Designing a minibinder against PtsN

The site on PtsN, a PTS IIA-like nitrogen-regulatory protein from Microvirga, mixes greasy and charged surface. Leucine, isoleucine and methionine side chains lie among arginines, near a loop bearing aspartates and a proline. A binder has to cover the nonpolar parts while leaving the charges either paired or in water. Nothing here is measured in a lab: the structures are predictions, and each outcome is a computed judgement of the interface.

Target sequence: MMASLVTPEHVISRLSARDVWRVVNELTRIAADSAALDHELVRDAVLERGKTSCFGLGRGVAIPHAAILGLEQAAGVFARLRPAQDFGAADNIPADLVFLLLSPGGDDPTHLRAMACVARCLRDHEVAARLRSAKDAEAIHIMLTSDTWRELGEKPETGHSATPHSCGLTIGSM

Starting binder, 64 residues: QSSLSFSDAYKEKFARWIVENYGDPENLARAYEEVRDALFFMTAAERERFLGFFYRLLDERRNR

A model of the two together, with the target as the first chain:
């Protein structure tokens, strides 16, 4: 699932745009053209989702996303931004790494699992550093389709005790 | 409409997958990471429903 999200044509090694709207416009154009969908409808769906969801992951990463009617399979578009743009991350750090994620929707949770795997990979500091330092779009694409990327995002750690994490994760009362 | 929300069946299936893989005490830190990453993609209403499924399923596992 993760390895098929991004083709070489879906990687922009340097995108210069003056605001978030222009970033979303360009990334959704690439995705919509590849899927033979109406660009304006895809763009507007992502922008509408952004009114009720935060796209900023933090530490300079953003993941604009939406479920798209008519999309047949999950799709991703990756860009490095120069300059970084404010996607509303809680840490107030503007994003220079942007990964657009589109899903077909429906009742199959496989797409959300794939998207959560991308988020987990992009939280990894070494992954982000390698994406920032990659020479060109080809190097980025290799990274985003590598066994390391797939393994980091998809592999469950059943039955293992990891080093203690901050137990301050607060998602409702336990 | 060109965008969709996640259905309750969708949310419950994913919560169940997390609990089945990471619901034991030694894995709870990983379960919470999976929940955190899923919540990133959800609206406030979707989060409330998803967390409801997650904690119910986790409690059911503890009572087996």
């Amino acid at each position: 699932m993760m390895a098929s999200l991004v083709t070489p044509e879906h990687v922009i090694s340097r995108l210069s745009a003056r605001d978030v709207w222009r970033v979303v416009n360009e990334l959704t154009r690439i995705a919509a053209d590849s899927a033979a969908l109406d660009h304006e409808l895809v763009r507007d769906a992502v922008l509408e989702r952004g009114k009720t969801s935060c796209f900023g992951l933090g530490r300079g990463v953003a993941i604009p996303h939406a479920a798209i009617l008519g999309l047949e399979q999950a799709a991703g578009v990756f860009a490095r931004l120069r300059p970084a743009q404010d996607f509303g991350a809680a840490d107030n750090i503007p994003a220079d790494l942007v990964f657009l994620l589109l899903s077909p929707g429906g009742d199959d949770p496989t797409h959300l699992r794939a998207m959560a795997c991308v988020a987990r990979c992009l939280r990894d500091h070494e992954v982000a550093a390698r994406l920032r330092s990659a020479k060109d779009a080809e190097a980025i694409h290799i990274m985003l389709t590598s066994d390391t990327w797939r393994e980091l995002g998809e592999k469950p750690e059943t039955g293992h005790s990891a080093t203690p994490h901050s137990c301050g994760l607060t998602i409702g009362s336990m | 409409q060109s965008s969709l929300s996640f259905s309750d069946a969708y949310k419950e299936k994913f919560a169940r997958w997390i609990v089945e893989n990471y619901g034991d005490p030694e894995n709870l830190a990983r379960a919470y990471e999976e929940v955190r990453d899923a919540l990133f993609f959800m609206t406030a209403a979707e989060r409330e429903r998803f967390l409801g499924f997650f904690y119910r399923l986790l409690d059911e596992r503890r009572n087996r």

In the starting model, the binder's N-terminal loop runs along the target's Ala67 and Leu69. Its first helix lies against the target from Gly106 to Arg113, and its second reaches the strands around His65 and the helix carrying Arg120 and Arg123. Each variant is made from the running best and compared with it, beginning with this design.

1. A9K and F40E come together. The binder's Ala9, in the first helix, grazes the target's Asp107, while Phe40, in the second, lies against the target's Phe55, Gly56, Leu57, Ile63 and His65. The variant ranks far worse and is dropped. The model cannot place it with confidence, so there are no new contacts to read. A carboxylate in that largely nonpolar patch is the natural suspect, since it would shed water for little return, but the two edits are not separated here.

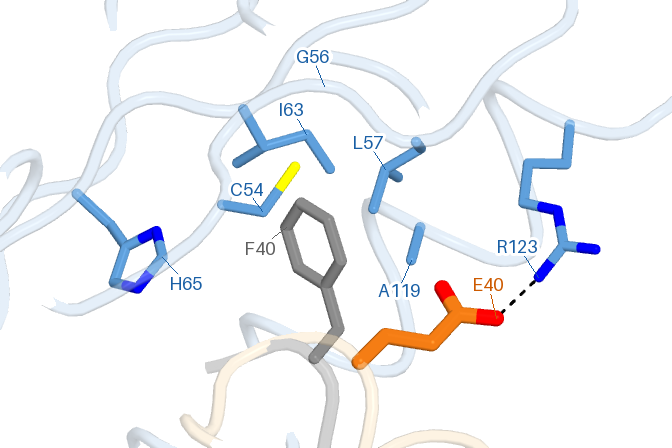
F40E among the target's Cys54, Gly56, Leu57, Ile63 and His65, with the old side chain gray, the new one orange and target residues blue. Throughout, dashed lines are the polar contacts of just the one model drawn; the text follows the consensus of the predictions, so the two can differ.

2. S2R changes a serine in the binder's N-terminal loop that touches the target's Leu41 and shares a backbone hydrogen bond with Leu69. The ranking stays about the same, and the starting design remains the running best. Arg2 only brushes the target's Leu41, Ala67, Ile68 and Leu69, and the hydrogen bond is gone. This end of the chain apparently contributes little.

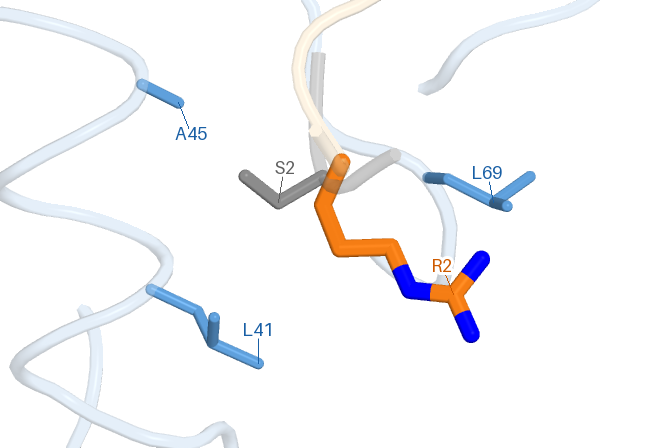
S2R near the target's Leu41, Ala45 and Leu69.

3. S2N replaces the same serine, alongside A29I at a second-helix position with no consistent target contact. The pair is predicted to be harmless but brings no gain, and is not kept. Asn2 skims the target's Ala45, Ala67 and Leu69, Ile29 finds no partner, and the binder's Tyr10 loses touch with the target's Gly106. Again the backbone bond at position 2 looks dispensable.

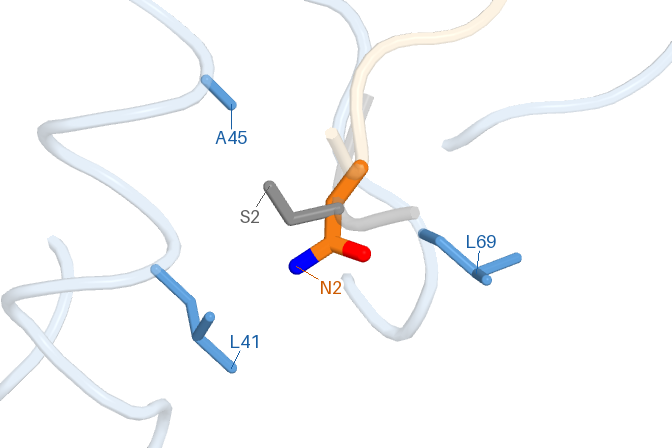
S2N beside the target's Leu41, Ala45 and Leu69.

4. L39A shortens a second-helix leucine that rests on Ile171, near the target's C-terminus. This variant is a better predicted binder and becomes the running best. Ala39 makes only a glancing contact with the target's Leu169, so added contact does not explain the gain. Alanine favors a helix, and the leucine's contact with the end of the target chain may have been worth little, but both are inferences.

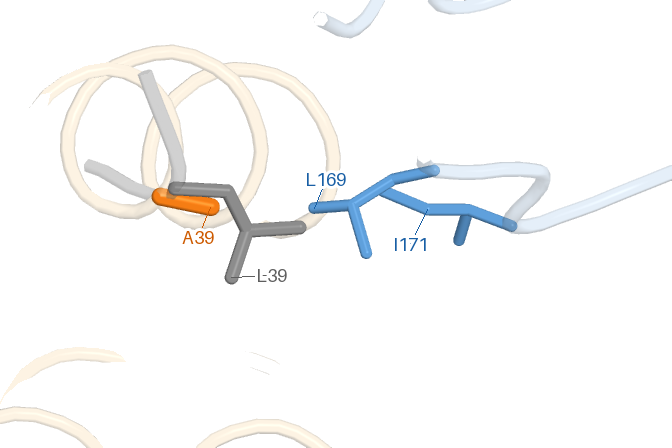
L39A with the target's Leu169 and Ile171.

5. T43S removes a methyl group in the loop after the binder's second helix, where Thr43 meets the target's Thr52. The prediction is essentially unchanged, and threonine stays. Ser43 keeps the contact, although the binder's Arg30 no longer leans on the target's Arg120. The methyl seems unnecessary.

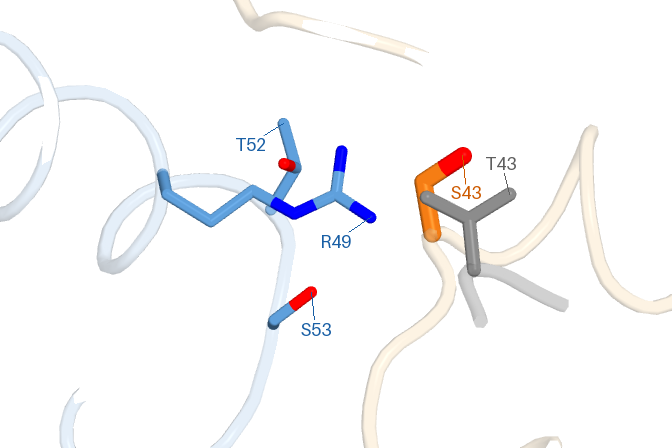
T43S next to the target's Arg49, Thr52 and Ser53.

6. S7F and M42Y put aromatic rings into two binder loops. Ser7 hydrogen-bonds to the target's Asp107, and Met42 lightly touches the target's Arg49, Ser53 and Leu112. The result is a poorer predicted binder, which is discarded. Phe7 lies against the target's Arg49 and Ala67, while Tyr42 keeps the methionine's faint contacts. The whole binder shifts: its Phe6 gains the target's Ala67 and Gly105, but its Tyr10 and Phe14 both leave Pro109. Trading a hydrogen bond for bulk at position 7 could unseat the first helix, though Tyr42 may share the blame.

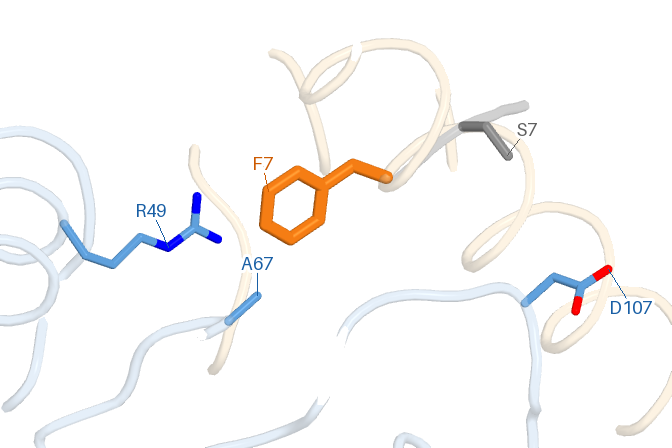
S7F with the target's Arg49, Ala67 and Asp107.

7. V35I adds a carbon to a second-helix valine that, like the original Leu39, touches the target's Ile171. It ranks about level with the running best and is left behind. Ile35 has no lasting target contact. Elsewhere the binder's Lys13 picks up the target's Asp107, and Arg30 lets go of Arg120 and the Glu154 backbone. Once more, losing Ile171 carries no evident cost.

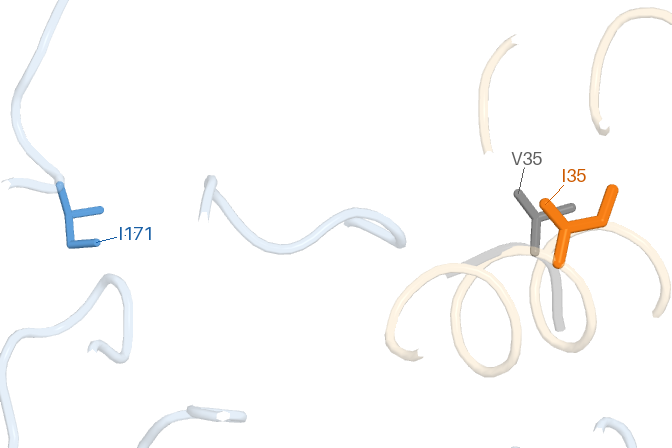
V35I and the target's Ile171.

8. Y10K and R30Y alter two helices at once. The binder's Tyr10 covers the target's Asp107, Asp108, Pro109 and Leu112. Its Arg30 touches the target's Pro156 and hydrogen-bonds to the Glu154 backbone, but also presses against Arg120, a like charge. The variant ranks far better, and both edits join L39A in the running best. Lys10 hydrogen-bonds to the backbone of the target's Pro104 and Gly106 while staying against Asp107, Asp108 and Pro109, and Tyr30 rests on Pro156. The binder's Leu4 and Ala9 also settle against the target's Leu69 and Asp107, respectively, while Phe41 loses Leu112. Lysine may suit the acidic loop, and tyrosine plausibly relieves repulsion from Arg120 while offering proline a flat ring. Neither edit can be credited alone.

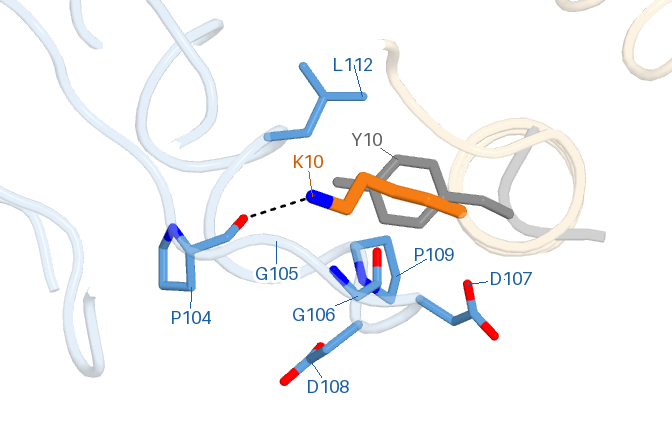
Y10K against the target's stretch from Pro104 to Pro109, and Leu112.

9. A29P places proline early in the binder's second helix, where Ala29 does not engage the target. The edit is predicted to be neutral and is not adopted. Pro29 stays clear too, while the binder's Leu4 gains a backbone hydrogen bond to the target's Ala67 and Phe40 adds Cys54. Proline is often tolerated near the start of a helix, which may be why it costs nothing.

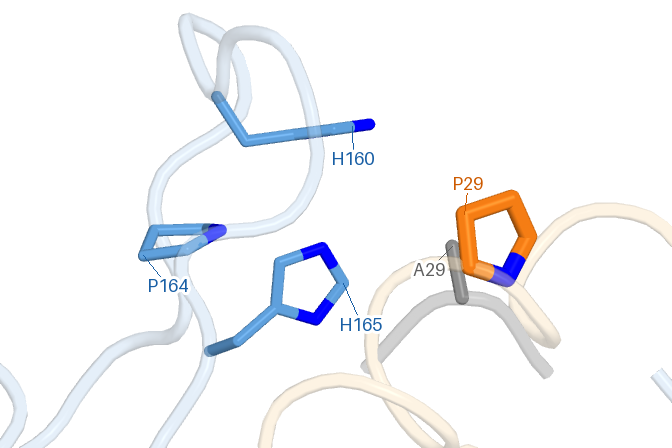
A29P with the target's His160, Pro164 and His165.

10. N27Y changes a residue in the loop before the binder's second helix, where the asparagine has no regular target partner. The variant ranks much as before, so Asn27 remains. Tyrosine finds no partner either, and presumably stays in solvent.

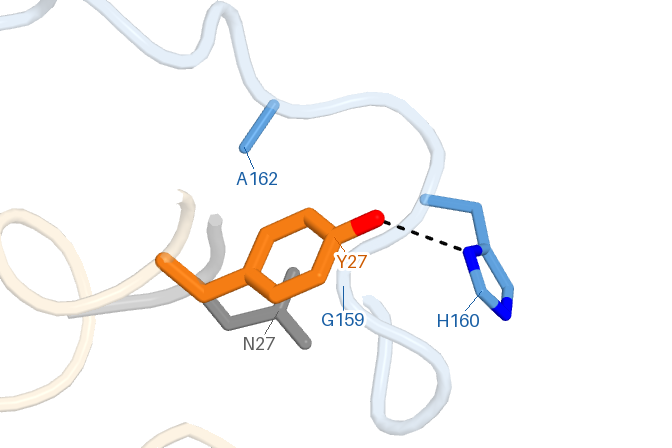
N27Y with the target's Gly159, His160 and Ala162.

11. K10L returns to the first helix, where the binder's Lys10 bonds to the backbone of the target's Pro104 and Gly106 and lies along Asp107, Asp108 and Pro109. The edit is predicted to be helpful, and the running best now carries Leu10, Tyr30 and Ala39. Leucine keeps Asp107 and Pro109 but gives up Asp108 and the hydrogen bonds. So the lysine's charge is not required, even beside aspartates. Its carbon chain may have been the useful part, and leucine can cover proline without having to pull a charge out of water.

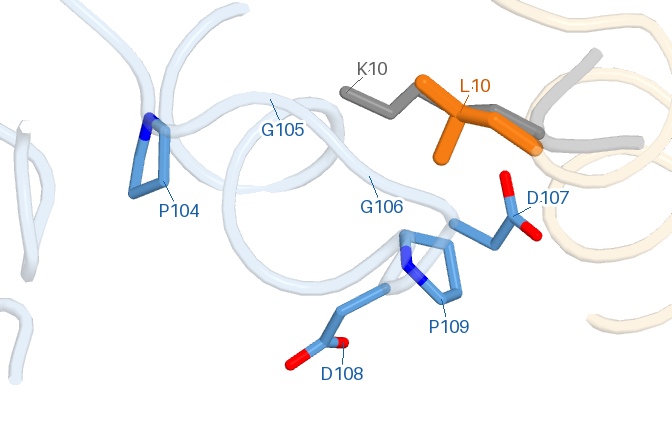
K10L beside the target's residues Pro104 through Pro109.

12. N27Y is tried again, now with Leu10 present and with the binder's Asn27 still away from the interface. It is neither a better nor a poorer predicted binder, and is not retained. Tyr27 again makes no stable contact, which suggests that this position has little to do with recognition.

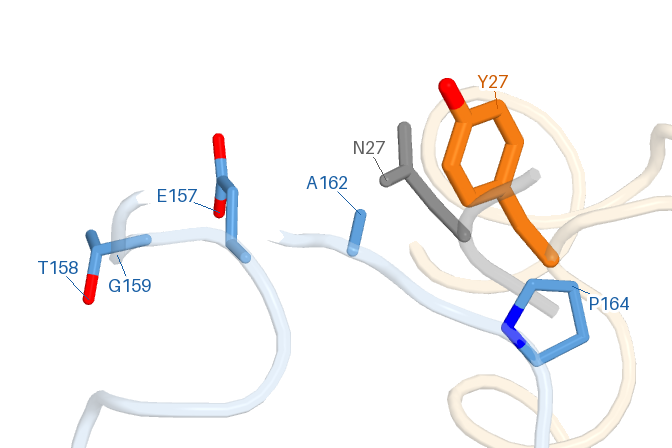
N27Y with the target's Glu157, Thr158, Gly159, Ala162 and Pro164.

13. S2R is paired with F14Y. The binder's Ser2 now just grazes the target's Ile68 and Leu69, and Phe14, in the first helix, sits against Pro109, Leu112 and Arg113. The ranking hardly moves, and the running best stands. Arg2 makes no consistent contact, while Tyr14 keeps the phenylalanine's partners. The binder's Phe41 regains the target's Leu112, and Leu10 loses Pro109. The ring probably does the work at position 14, with room for a hydroxyl.

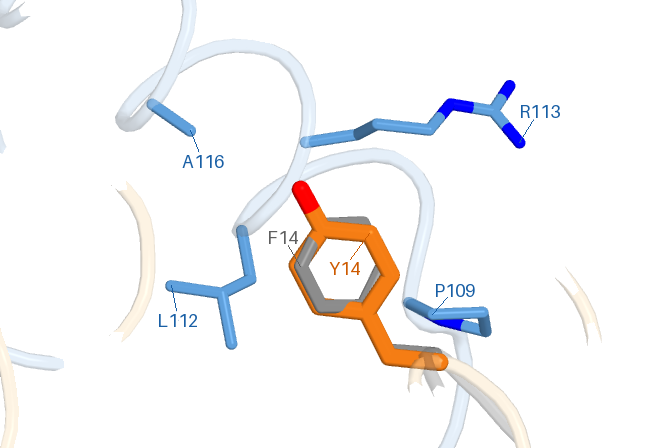
F14Y among the target's Pro109, Leu112, Arg113 and Ala116.

14. F40L swaps an aromatic side chain for a smaller aliphatic one, where the binder's Phe40 spans the target's Cys54, Phe55, Gly56, Leu57 and Ile63. This edit is predicted to be harmful, and phenylalanine is kept. Leu40 reaches only Leu57. Being hydrophobic is apparently not enough, and a broad, flat ring seems needed to cover this patch. That also fits the loss seen with glutamate here in variant 1.

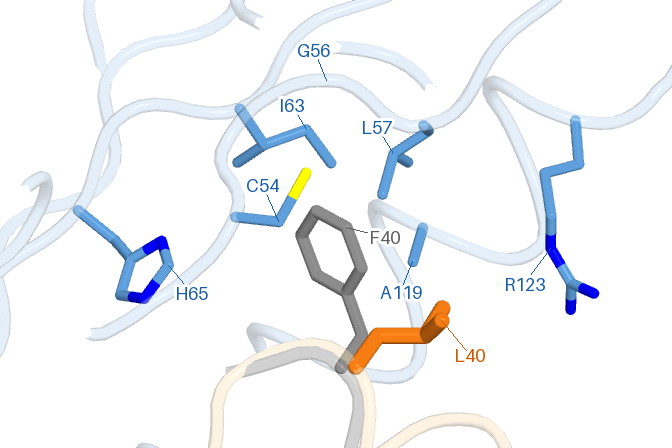
F40L with the target's Cys54, Gly56, Leu57, Ile63 and His65.

15. A29P is repeated on the current running best, in which the binder's Ala29 brushes the target's Ala162. The two designs rank about equally, so alanine stays. Pro29 brushes Gly159 instead, while the binder's Glu33 gains the target's Glu157 and Phe41 gains Leu112. These small adjustments seem to be of little consequence.

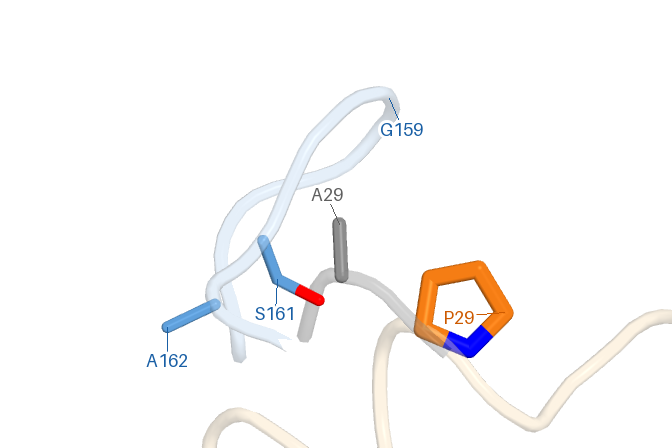
A29P near the target's Gly159, Ser161 and Ala162.

16. F41R alters the end of the binder's second helix. Phe41 nests among the target's Ile63, His65, Leu101, Met115 and Ala119, with backbone hydrogen bonds to Arg49 and His65. The variant is a far poorer predicted binder and is set aside. No reliable placement emerges for it. The likely reason is that arginine removes a well-fitted ring and brings a charge into a mostly nonpolar pocket that offers no acidic partner.

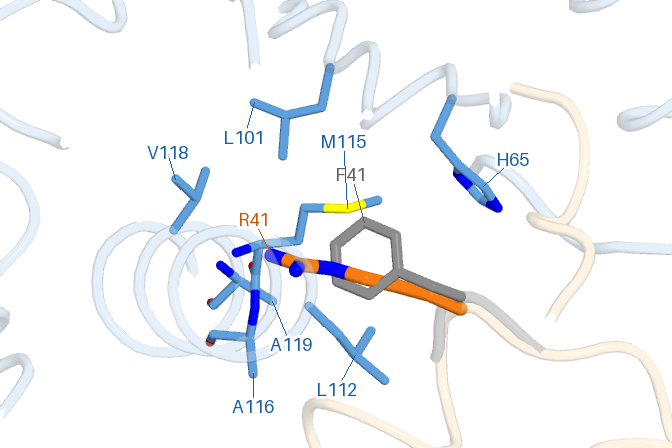
F41R, overlaid on the earlier design's pose, among the target's His65, Leu101, Leu112, Met115, Ala116, Val118 and Ala119.

17. S7Y is a single edit to the binder's loop serine that hydrogen-bonds to the target's Asp107. It ranks far worse, leaving the running best as it is. The model no longer settles on a trustworthy complex. Tyrosine has a hydroxyl too, but holds it much farther from the backbone, so it probably cannot reproduce the serine's bond and may crowd the site. Together with variant 6, this argues for a small polar residue here.

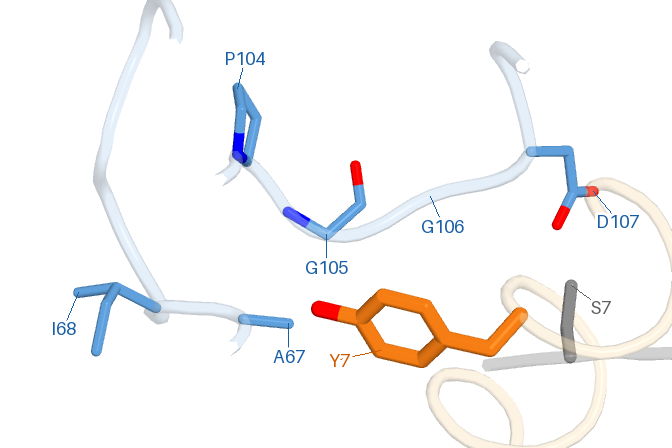
S7Y, overlaid on the earlier design's pose, with the target's Ala67, Ile68 and Pro104 through Asp107.

18. E46N replaces a glutamate in the binder's third helix that forms a salt bridge with the target's Arg49. The edit is predicted to be very harmful and is not carried forward. Its binding geometry is too uncertain to read contacts from. Asparagine is shorter and uncharged, so loss of the salt bridge is the simplest explanation, although charge and reach are not tested separately.

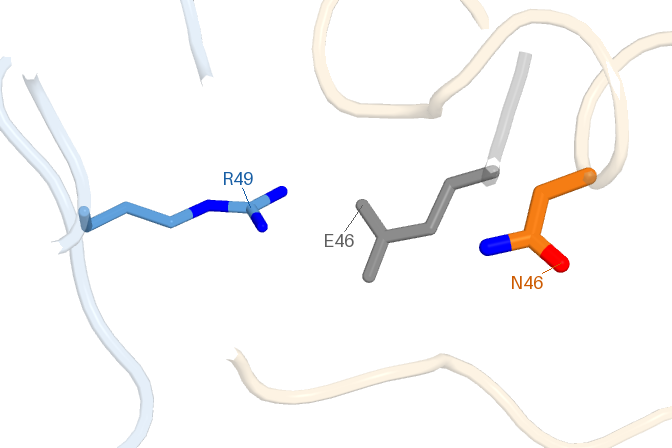
E46N and the target's Arg49.

The overall best design is variant 11, which differs from the start by Y10L, R30Y and L39A. It ranks far better than the starting design, and its interface is predicted with confidence.

Final binder: QSSLSFSDALKEKFARWIVENYGDPENLAYAYEEVRDAAFFMTAAERERFLGFFYRLLDERRNR

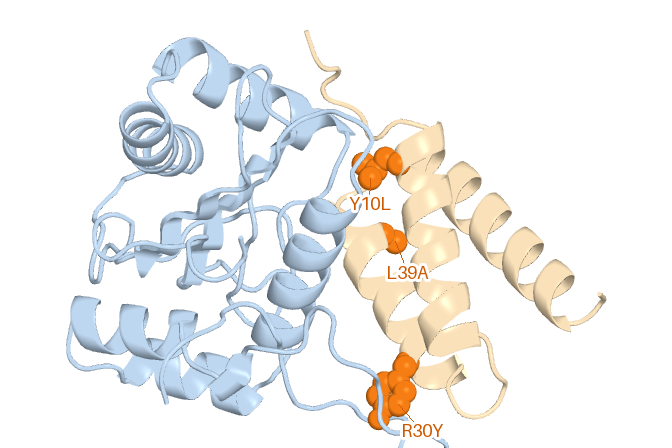
The final complex, with the target pale blue, the binder pale orange and the side chains that differ from the start as orange spheres.

The predictions favor a binder anchored by neighboring aromatic rings: Phe40 across the target's Cys54 to Leu57 and Ile63, and Phe41 in the pocket lined by His65, Leu101, Met115 and Ala119. They also favor a small hydrogen-bonding residue at position 7 for the target's Asp107, and glutamate at 46 for Arg49. The binder's Glu34 and Asp37 pair with the target's Arg120, and Asp37 also with Arg123, though neither is tested by an edit.

Around the target's Pro109, the predictions prefer leucine to lysine at binder position 10 and accept phenylalanine or tyrosine at 14. Tyrosine at 30, against the target's Pro156, belongs to the best design, although its own contribution is never isolated. Alanine is preferred to leucine at 39, and positions 2, 27, 29, 35 and 43 tolerate the substitutions tried. The changes to avoid, on these predictions, are a charge in place of either anchoring ring, a smaller side chain at 40, an aromatic at 7, and loss of the carboxylate at 46.